Antibody mutations at a tyrosine-bearing site on a bacterial protein

A tyrosine sits in a loop of our target, between a phenylalanine and a cysteine, and both antibody chains reach toward it. The target is a cytoplasmic protein from Gammaproteobacteria, possibly a single domain, and the binder is an antibody Fv. Every structure and binding effect here is a model prediction, not an experimental finding.

The target sequence: MNNFDQTDVIDAHKFSNYHRHILRDSPFCGCFYCLDIFDYKNIQDWCDDGNTALCPNCSIDAIISLKSDDLITQEFLKAMQKYWF

The starting Fv: VH: EVQLVESGGGLVQPGGSLRLSCAASGFTDSSDNANWVRQAPGKGLEWVSYISAEGGRIYYADSVKGRFTISRDNAKNSLYLQMNSLRAEDTAVYYCARFLYRHRLRILSDHWGQGTLVTVSS VL: DIQLTQSPSSLSASVGDRVTITCQASQDVNRPLNWYQQKPGKAPKLLIYDASKLYTGVPSRFSGSGSGTDFTFTISSLQPEDIATYYCQQKRSPKQRTFGGGTKVEIK

A model of the two together, with the target as the first chain:
């Protein structure tokens, strides 16, 4: 996600649930509620019968898979927060 | 109807112990975060402890760390606070509080019990 | 630790007045800031979550704004039933769920 627009923000939301296997293989995970970025191994709580991650920082089901933790990715999480929250 | 009921408060001498319980009813989802919050007479709200839905994350305020232990039994919809080595400054009304925020389901709820009084006095 | 400083600690106002309370955080808390109302002898009740969103069933005269470190809570037209103490709470981290010191609101 080197450059993104509002369509990318809207489309990414479908990857915020039923995603346990995707998150396990992700280099990073990010919360678009509290903006924390963390390793999959930090996730200790799950909902949706164990399929949807709860943020290890804020406990909200607002986690997506990330490819990096760079500034563009951090801005994408902020855009997600602004749109969805 | 969601209800939280605290129990186990009372009068205890310094150095004593008490165990507080919080019974929950009317919840359809036991995946919420739970907290203990206390309020000394005439004072403000002070967060005491947090436990995550499955119990994997537990945190304490510095003022109680090492003396208090939070736990939960999700099969009984119950939350507990074991308080050891009690001090006069632990005198307060203790509330249990449960907060559920599920973005996908658009659920947000915040529930508090009515509190139980703990008095630590010689 | 994230400290929350509320101002003022108490105030008196007339019915119909606009009331404003501020909450300042010692560190960036972004948006997870709540406002609670507590009436004497009762448990706190959530009014505002995520700095500005109204909790279900809360009258529209209550509002919140701000982000980062500076937050404001407003009662647009004070009513007799709004006599209470108001608290801000940050939820940035489960490691600390700190409250402000409270603001007692009274009617003149």
């Amino acid at each position: 996600m080197n450059n993104f627009d509002q369509t990318d923000v809207i489309d990414a939301h479908k990857f915020s649930n039923y995603h346990r296997h995707i998150l396990r293989d992700s280099p990073f995970c990010g919360c678009f509620y509290c903006l924390d970025i963390f390793d999959y191994k930090n996730i200790q709580d799950w909902c949706d019968d164990g399929n949807t991650a709860l943020c290890p920082n804020c406990s909200i089901d607002a986690i997506i898979s990330l490819k990096s933790d760079d500034l563009i990715t951090q801005e994408f999480l902020k855009a997600m927060q602004k749109y969805w929250f | 109807e969601v209800q939280l009921v605290e129990s186990g408060g009372g009068l205890v001498q310094p150095g004593g112990s008490l165990r507080l319980s919080c019974a929950a009813s009317g919840f359809t989802d036991s995946s919420d975060n739970a907290n203990w919050v206390r309020q000394a007479p005439g004072k403000g709200l002070e967060w005491v402890s947090y436990i995550s839905a499955e119990g994997g994350r537990i945190y304490y305020a510095d003022s109680v760390k090492g003396r208090f232990t939070i736990s939960r039994d999700n099969a009984k919809n119950s939350l507990y606070l074991q308080m050891n080595s009690l001090r006069a400054e632990d005198t307060a009304v203790y509330y249990c509080a449960r907060f559920l925020y599920r973005h996908r389901l658009r659920i947000l709820s915040d529930h508090w019990g009515q509190g139980t009084l703990v008095t630590v006095s010689s | 630790d994230i400290q929350l400083t509320q101002s003022p600690s108490s105030l008196s106002a007339s019915v119909g007045d606009r009331v404003t309370i501020t909450c300042q955080a010692s560190q960036d808390v972004n948006r997870p800031l709540n406002w609670y109302q507590q009436k004497p002898g009762k448990a706190p009740k959530l009014l505002i979550y995520d700095a500005s969103k109204l909790y279900t069933g809360v009258p529209s005269r209550f509002s919140g704004s701000g982000s980062g470190t500076d937050f404001t809570f407003t009662i647009s037209s004070l009513q007799p039933e709004d006599i209470a103490t108001y608290y801000c709470q940050q939820k940035r981290s489960p490691k600390q769920r700190t409250f402000g010191g409270g603001t007692k609101v009274e009617i003149k």

H: and L: mark the heavy and light chains, each numbered sequentially, and residues without a prefix belong to the target. Our tyrosine, Y33, meets H:Y101, L:P32 and L:D50. CDR-H3 also reaches D48, D61 and the aromatic F32, W84 and F85, while CDR-H2 lies along D45, P56 and S59. Each variant is made from, and compared with, the current lead, which is initially the starting Fv.

1. H:G55→D is computed to be strongly unfavorable. This CDR-H2 glycine only grazes D45, and the variant cannot be placed reliably on the target. A new negative charge near D45 may be repelled, or the loop may need glycine's backbone freedom.

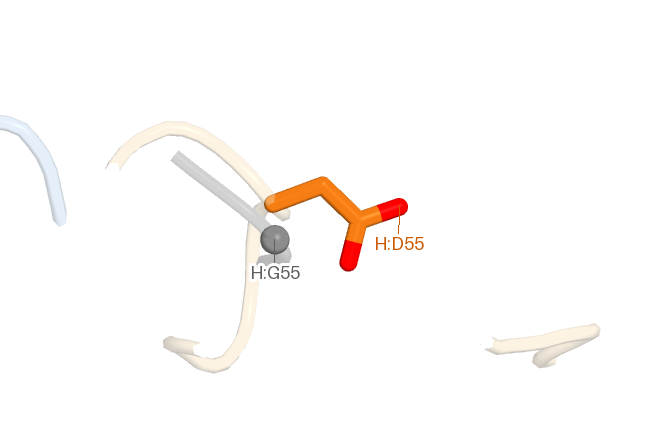
H:G55→D overlaid on the earlier pose, with no target residue near enough to draw; close-ups show old side chains gray, new ones orange and target residues blue. Each close-up shows one of several predicted models, with close polar atoms joined by dashes; the text counts only contacts that most of the models share.

2. H:Y101→G + H:R102→S, in CDR-H3, is also computed to be very unfavorable. The tyrosine lies against Y33, I60 and F85, and the arginine against L54 and D61. With both shortened, no dependable binding mode emerges. Lost packing is a likely cause, though we cannot divide the blame.

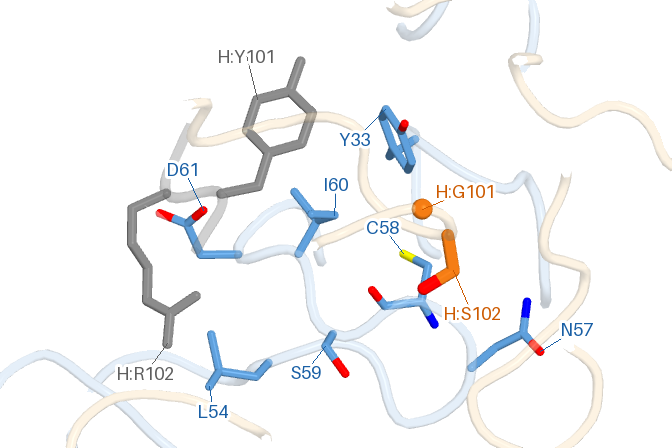
H:Y101→G + H:R102→S overlaid on the earlier pose, near Y33, L54, I60 and D61.

3. For L:D50→E, the computed effect is unfavorable. The CDR-L2 aspartate rests against Y33 and hydrogen-bonds to it, whereas the variant's placement is uncertain. Glutamate keeps the charge but adds a methylene, which suggests that reach matters here.

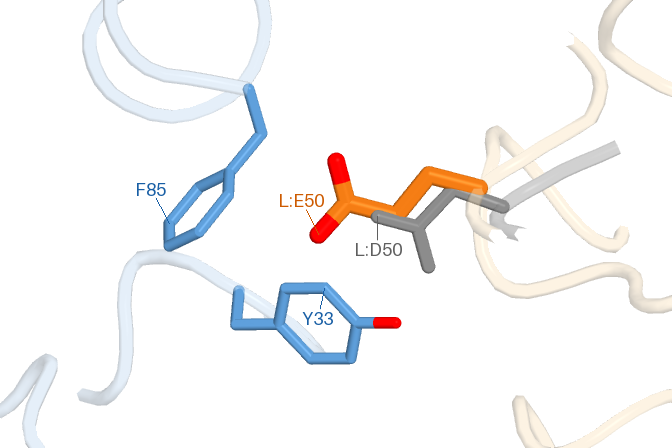
L:D50→E, shown with Y33 and F85.

4. H:E54→L + H:R57→F comes out unfavorable in the calculation. In CDR-H2, the glutamate bonds to D45 through its backbone, despite their like charges, and the arginine lies on P56 and bonds to its backbone. The variant has no trustworthy pose. Phenylalanine cannot supply that side-chain hydrogen bond, but either mutation could be responsible.

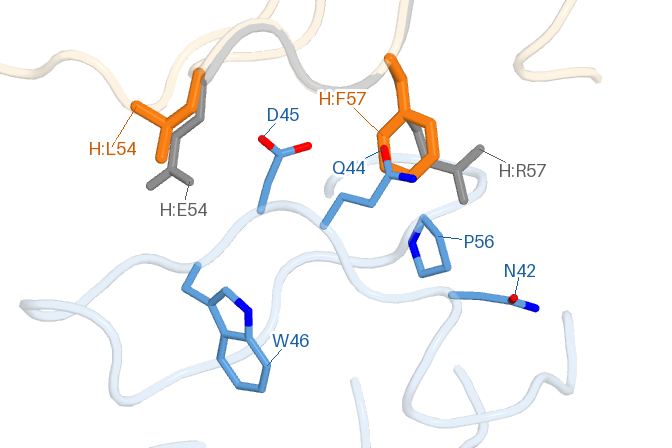
H:E54→L + H:R57→F overlaid on the earlier pose, near D45, W46 and P56.

5. H:R102→M is computed to be markedly unfavorable. The arginine's contacts with L54 and D61 give way to an unresolved binding mode. Methionine is also long and flexible, so the missing ingredient is plausibly positive charge beside the acidic D61.

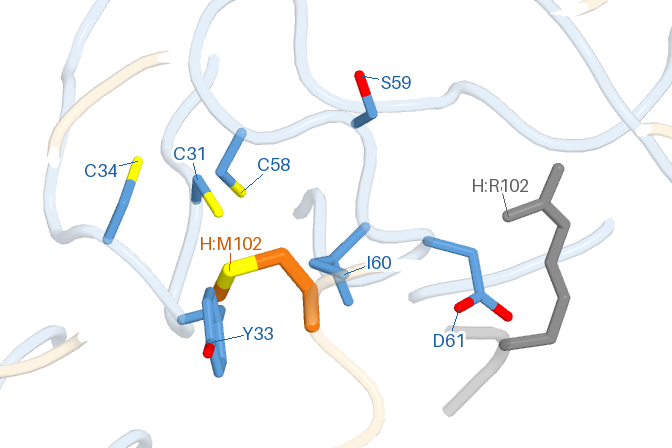
H:R102→M overlaid on the earlier pose, near Y33, S59, I60 and D61.

6. With L:R92→S we get another large, unfavorable computed change. This CDR-L3 arginine hydrogen-bonds to N57 through its backbone, which serine could do too, yet the variant finds no convincing position. That contact alone does not explain the result.

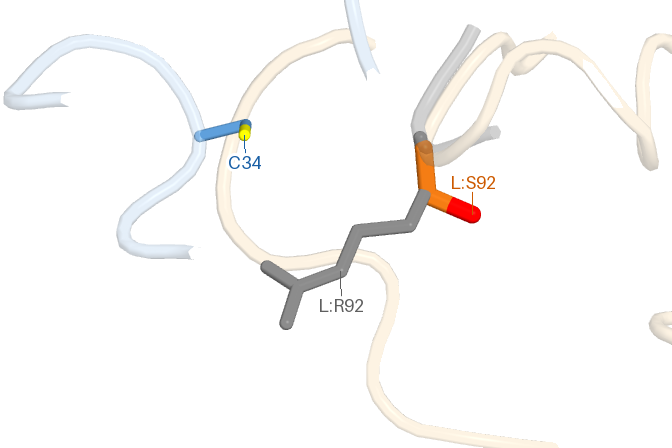
L:R92→S overlaid on the earlier pose, beside C34.

7. H:Y50→H is computed to be highly unfavorable. The CDR-H2 tyrosine hydrogen-bonds to S59, and with histidine the complex is too uncertain to read. The shorter side chain may fall short of S59, or may support the neighboring loops less well.

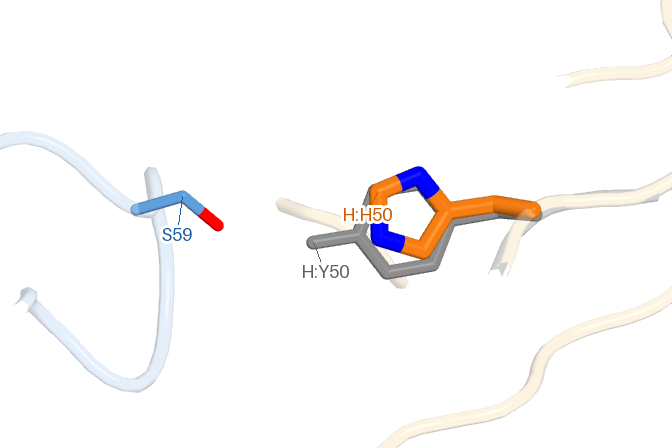
H:Y50→H overlaid on the earlier pose, with S59.

8. H:A53→P is computed to be strongly favorable and becomes the current lead. Alanine merely brushes D45, while proline nestles against D45, L54 and S59. Elsewhere, H:R102 gains salt bridges to D48 and D61, and H:H103 packs against D61, although H:R57 lets go of P56. The ring probably fills spare space and stiffens CDR-H2, helping CDR-H3 settle too.

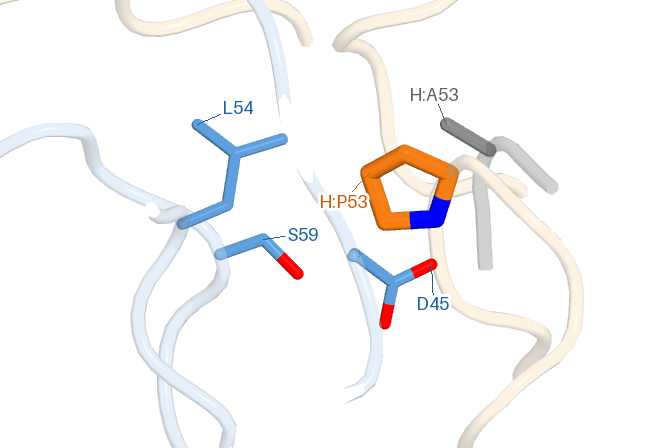
H:A53→P among D45, L54 and S59.

9. The computed outcome of H:R104→S is unfavorable. This CDR-H3 arginine lies along N17 and Y18 and forms a salt bridge with D48. Serine gives these up, keeping the backbone bond to D61 and adding a side-chain bond there. H:R57 returns to P56, while H:H103 loses its packing on D61. A short polar group seems a poor substitute for a long cation.

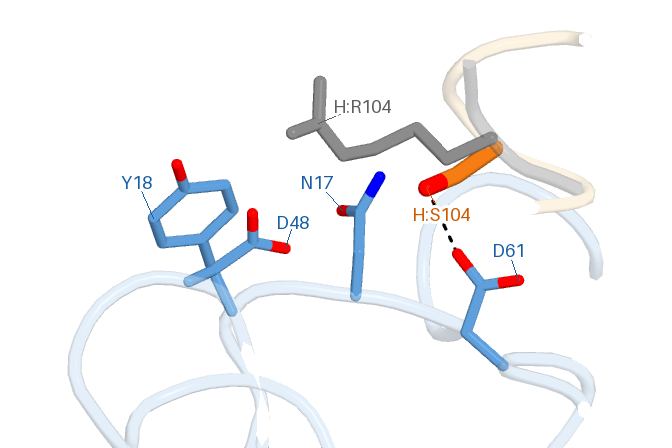
H:R104→S with N17, Y18, D48 and D61.

10. H:G56→N is computed to be unfavorable as well. Glycine scarcely meets Q44 and D45, whereas asparagine packs against Q44 and bonds to its backbone, and H:R57 recovers P56. These added contacts do not explain the decline; perhaps a side chain strains this stretch of CDR-H2.

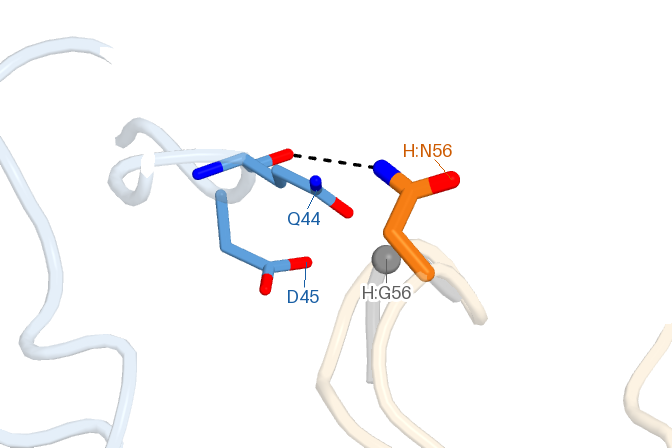
H:G56→N beside Q44 and D45.

11. H:E54→Q + L:P32→M is computed to be favorable, so both mutations join the current lead. Glutamine keeps the glutamate's contacts with D45 and the W46 backbone, removes the like charge and adds packing on W46. In CDR-L1, methionine extends proline's contact with Y33 to include C34. L:R92 gains a salt bridge to D36, while L:R31 loses its bond to the F85 backbone. Charge relief and fuller packing could both contribute, but neither is tested alone.

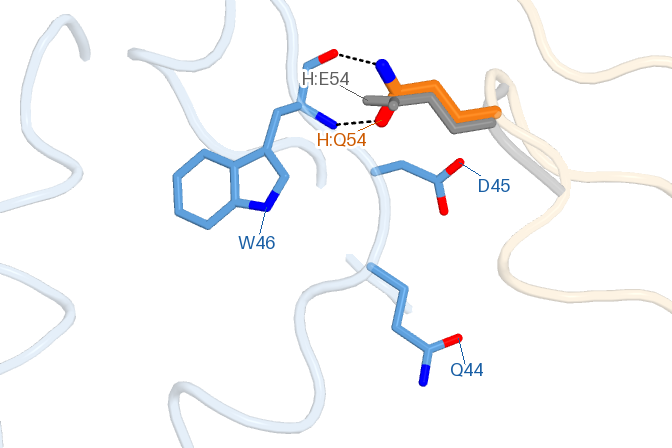
H:E54→Q, one mutation of the pair, with Q44, D45 and W46.

12. For L:N30→H + L:M32→V, both in CDR-L1, the calculation is unfavorable. Histidine trades asparagine's hydrogen bond to Q81 for contact with L35. The shorter valine keeps Y33 but misses C34, and the salt bridge from L:R92 to D36 disappears. Any of these losses might matter.

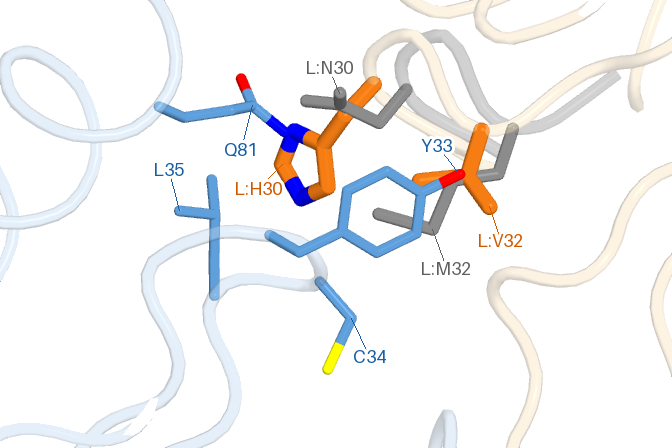
L:N30→H + L:M32→V with Y33, C34, L35 and Q81.

13. L:R31→K is computed to be essentially neutral, and the current lead keeps its arginine. That CDR-L1 residue touches and hydrogen-bonds to Q81. Lysine still touches Q81, but also packs on F85 and moves the hydrogen bond to the F85 backbone. The exchange between these long cations looks about even.

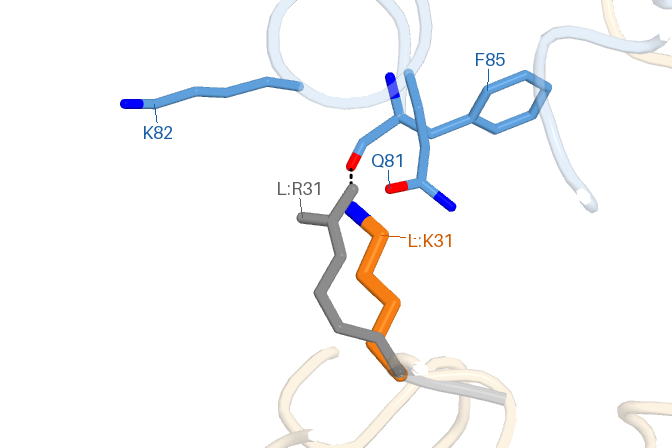
L:R31→K near Q81, K82 and F85.

14. H:R104→L is computed to be unfavorable. Leucine keeps the N17 contact and the backbone bond to D61, and adds packing on S16 and D61, but cannot pair with D48. H:H103 also loses packing on H13 and D61, and L:R92 its bridge to D36. Serine and leucine both forfeit the D48 salt bridge, which points to charge as this position's requirement.

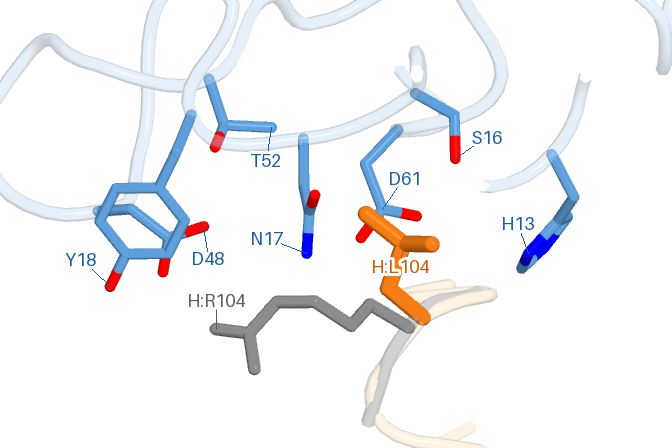
H:R104→L with S16, N17, D48 and D61.

15. H:H103→F is computed to be favorable and becomes the current lead. The CDR-H3 histidine sits among H13, F32, D61, W84 and F85. Phenylalanine keeps all that packing and the backbone bond to D61, giving up the hydrogen bond to H13. In such an aromatic pocket, a more hydrophobic ring probably repays that loss.

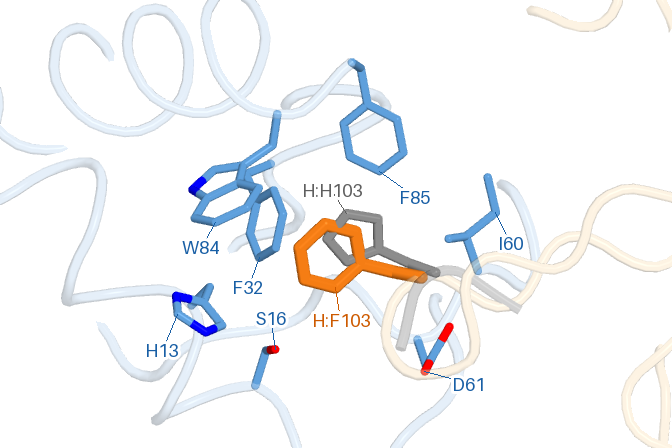
H:H103→F surrounded by H13, F32, D61, W84 and F85.

The best design overall carries H:A53→P + H:E54→Q + H:H103→F + L:P32→M. Its interface is confidently modelled, and its predicted binding is far more favorable than that of the starting Fv.

Its sequence: VH: EVQLVESGGGLVQPGGSLRLSCAASGFTDSSDNANWVRQAPGKGLEWVSYISPQGGRIYYADSVKGRFTISRDNAKNSLYLQMNSLRAEDTAVYYCARFLYRFRLRILSDHWGQGTLVTVSS VL: DIQLTQSPSSLSASVGDRVTITCQASQDVNRMLNWYQQKPGKAPKLLIYDASKLYTGVPSRFSGSGSGTDFTFTISSLQPEDIATYYCQQKRSPKQRTFGGGTKVEIK

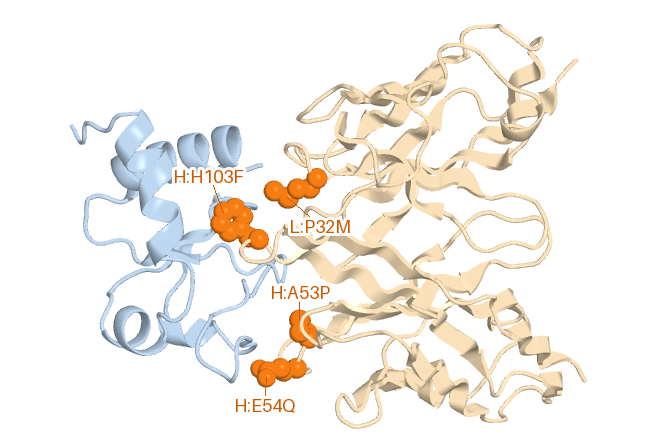
The final complex, target pale blue and binder pale orange, with side chains that differ from the start as orange spheres.

So what does this target want? The predictions favor a CDR-H3 that combines rings with positive charge: H:Y101 against Y33, I60 and F85, H:F103 in the aromatic pocket, and arginines at H:102 and H:104 facing the acidic D48 and D61.

In CDR-H2, they favor proline at H:53, the largest computed gain from a single mutation, along with glycines at H:55 and H:56 and the original H:Y50, even though its bond to S59 is absent from the final model. On the light chain, they favor the short L:D50 at Y33 and L:R92 near D36 and N57, while L:31 accepts arginine or lysine. Neutral H:Q54 beside D45 and long, nonpolar L:M32 over Y33 and C34 are supported only as a pair.

The predictions argue against neutralizing the arginines at H:102, H:104 or L:92, adding an acid next to D45, and assuming that an extra hydrogen bond makes a better design.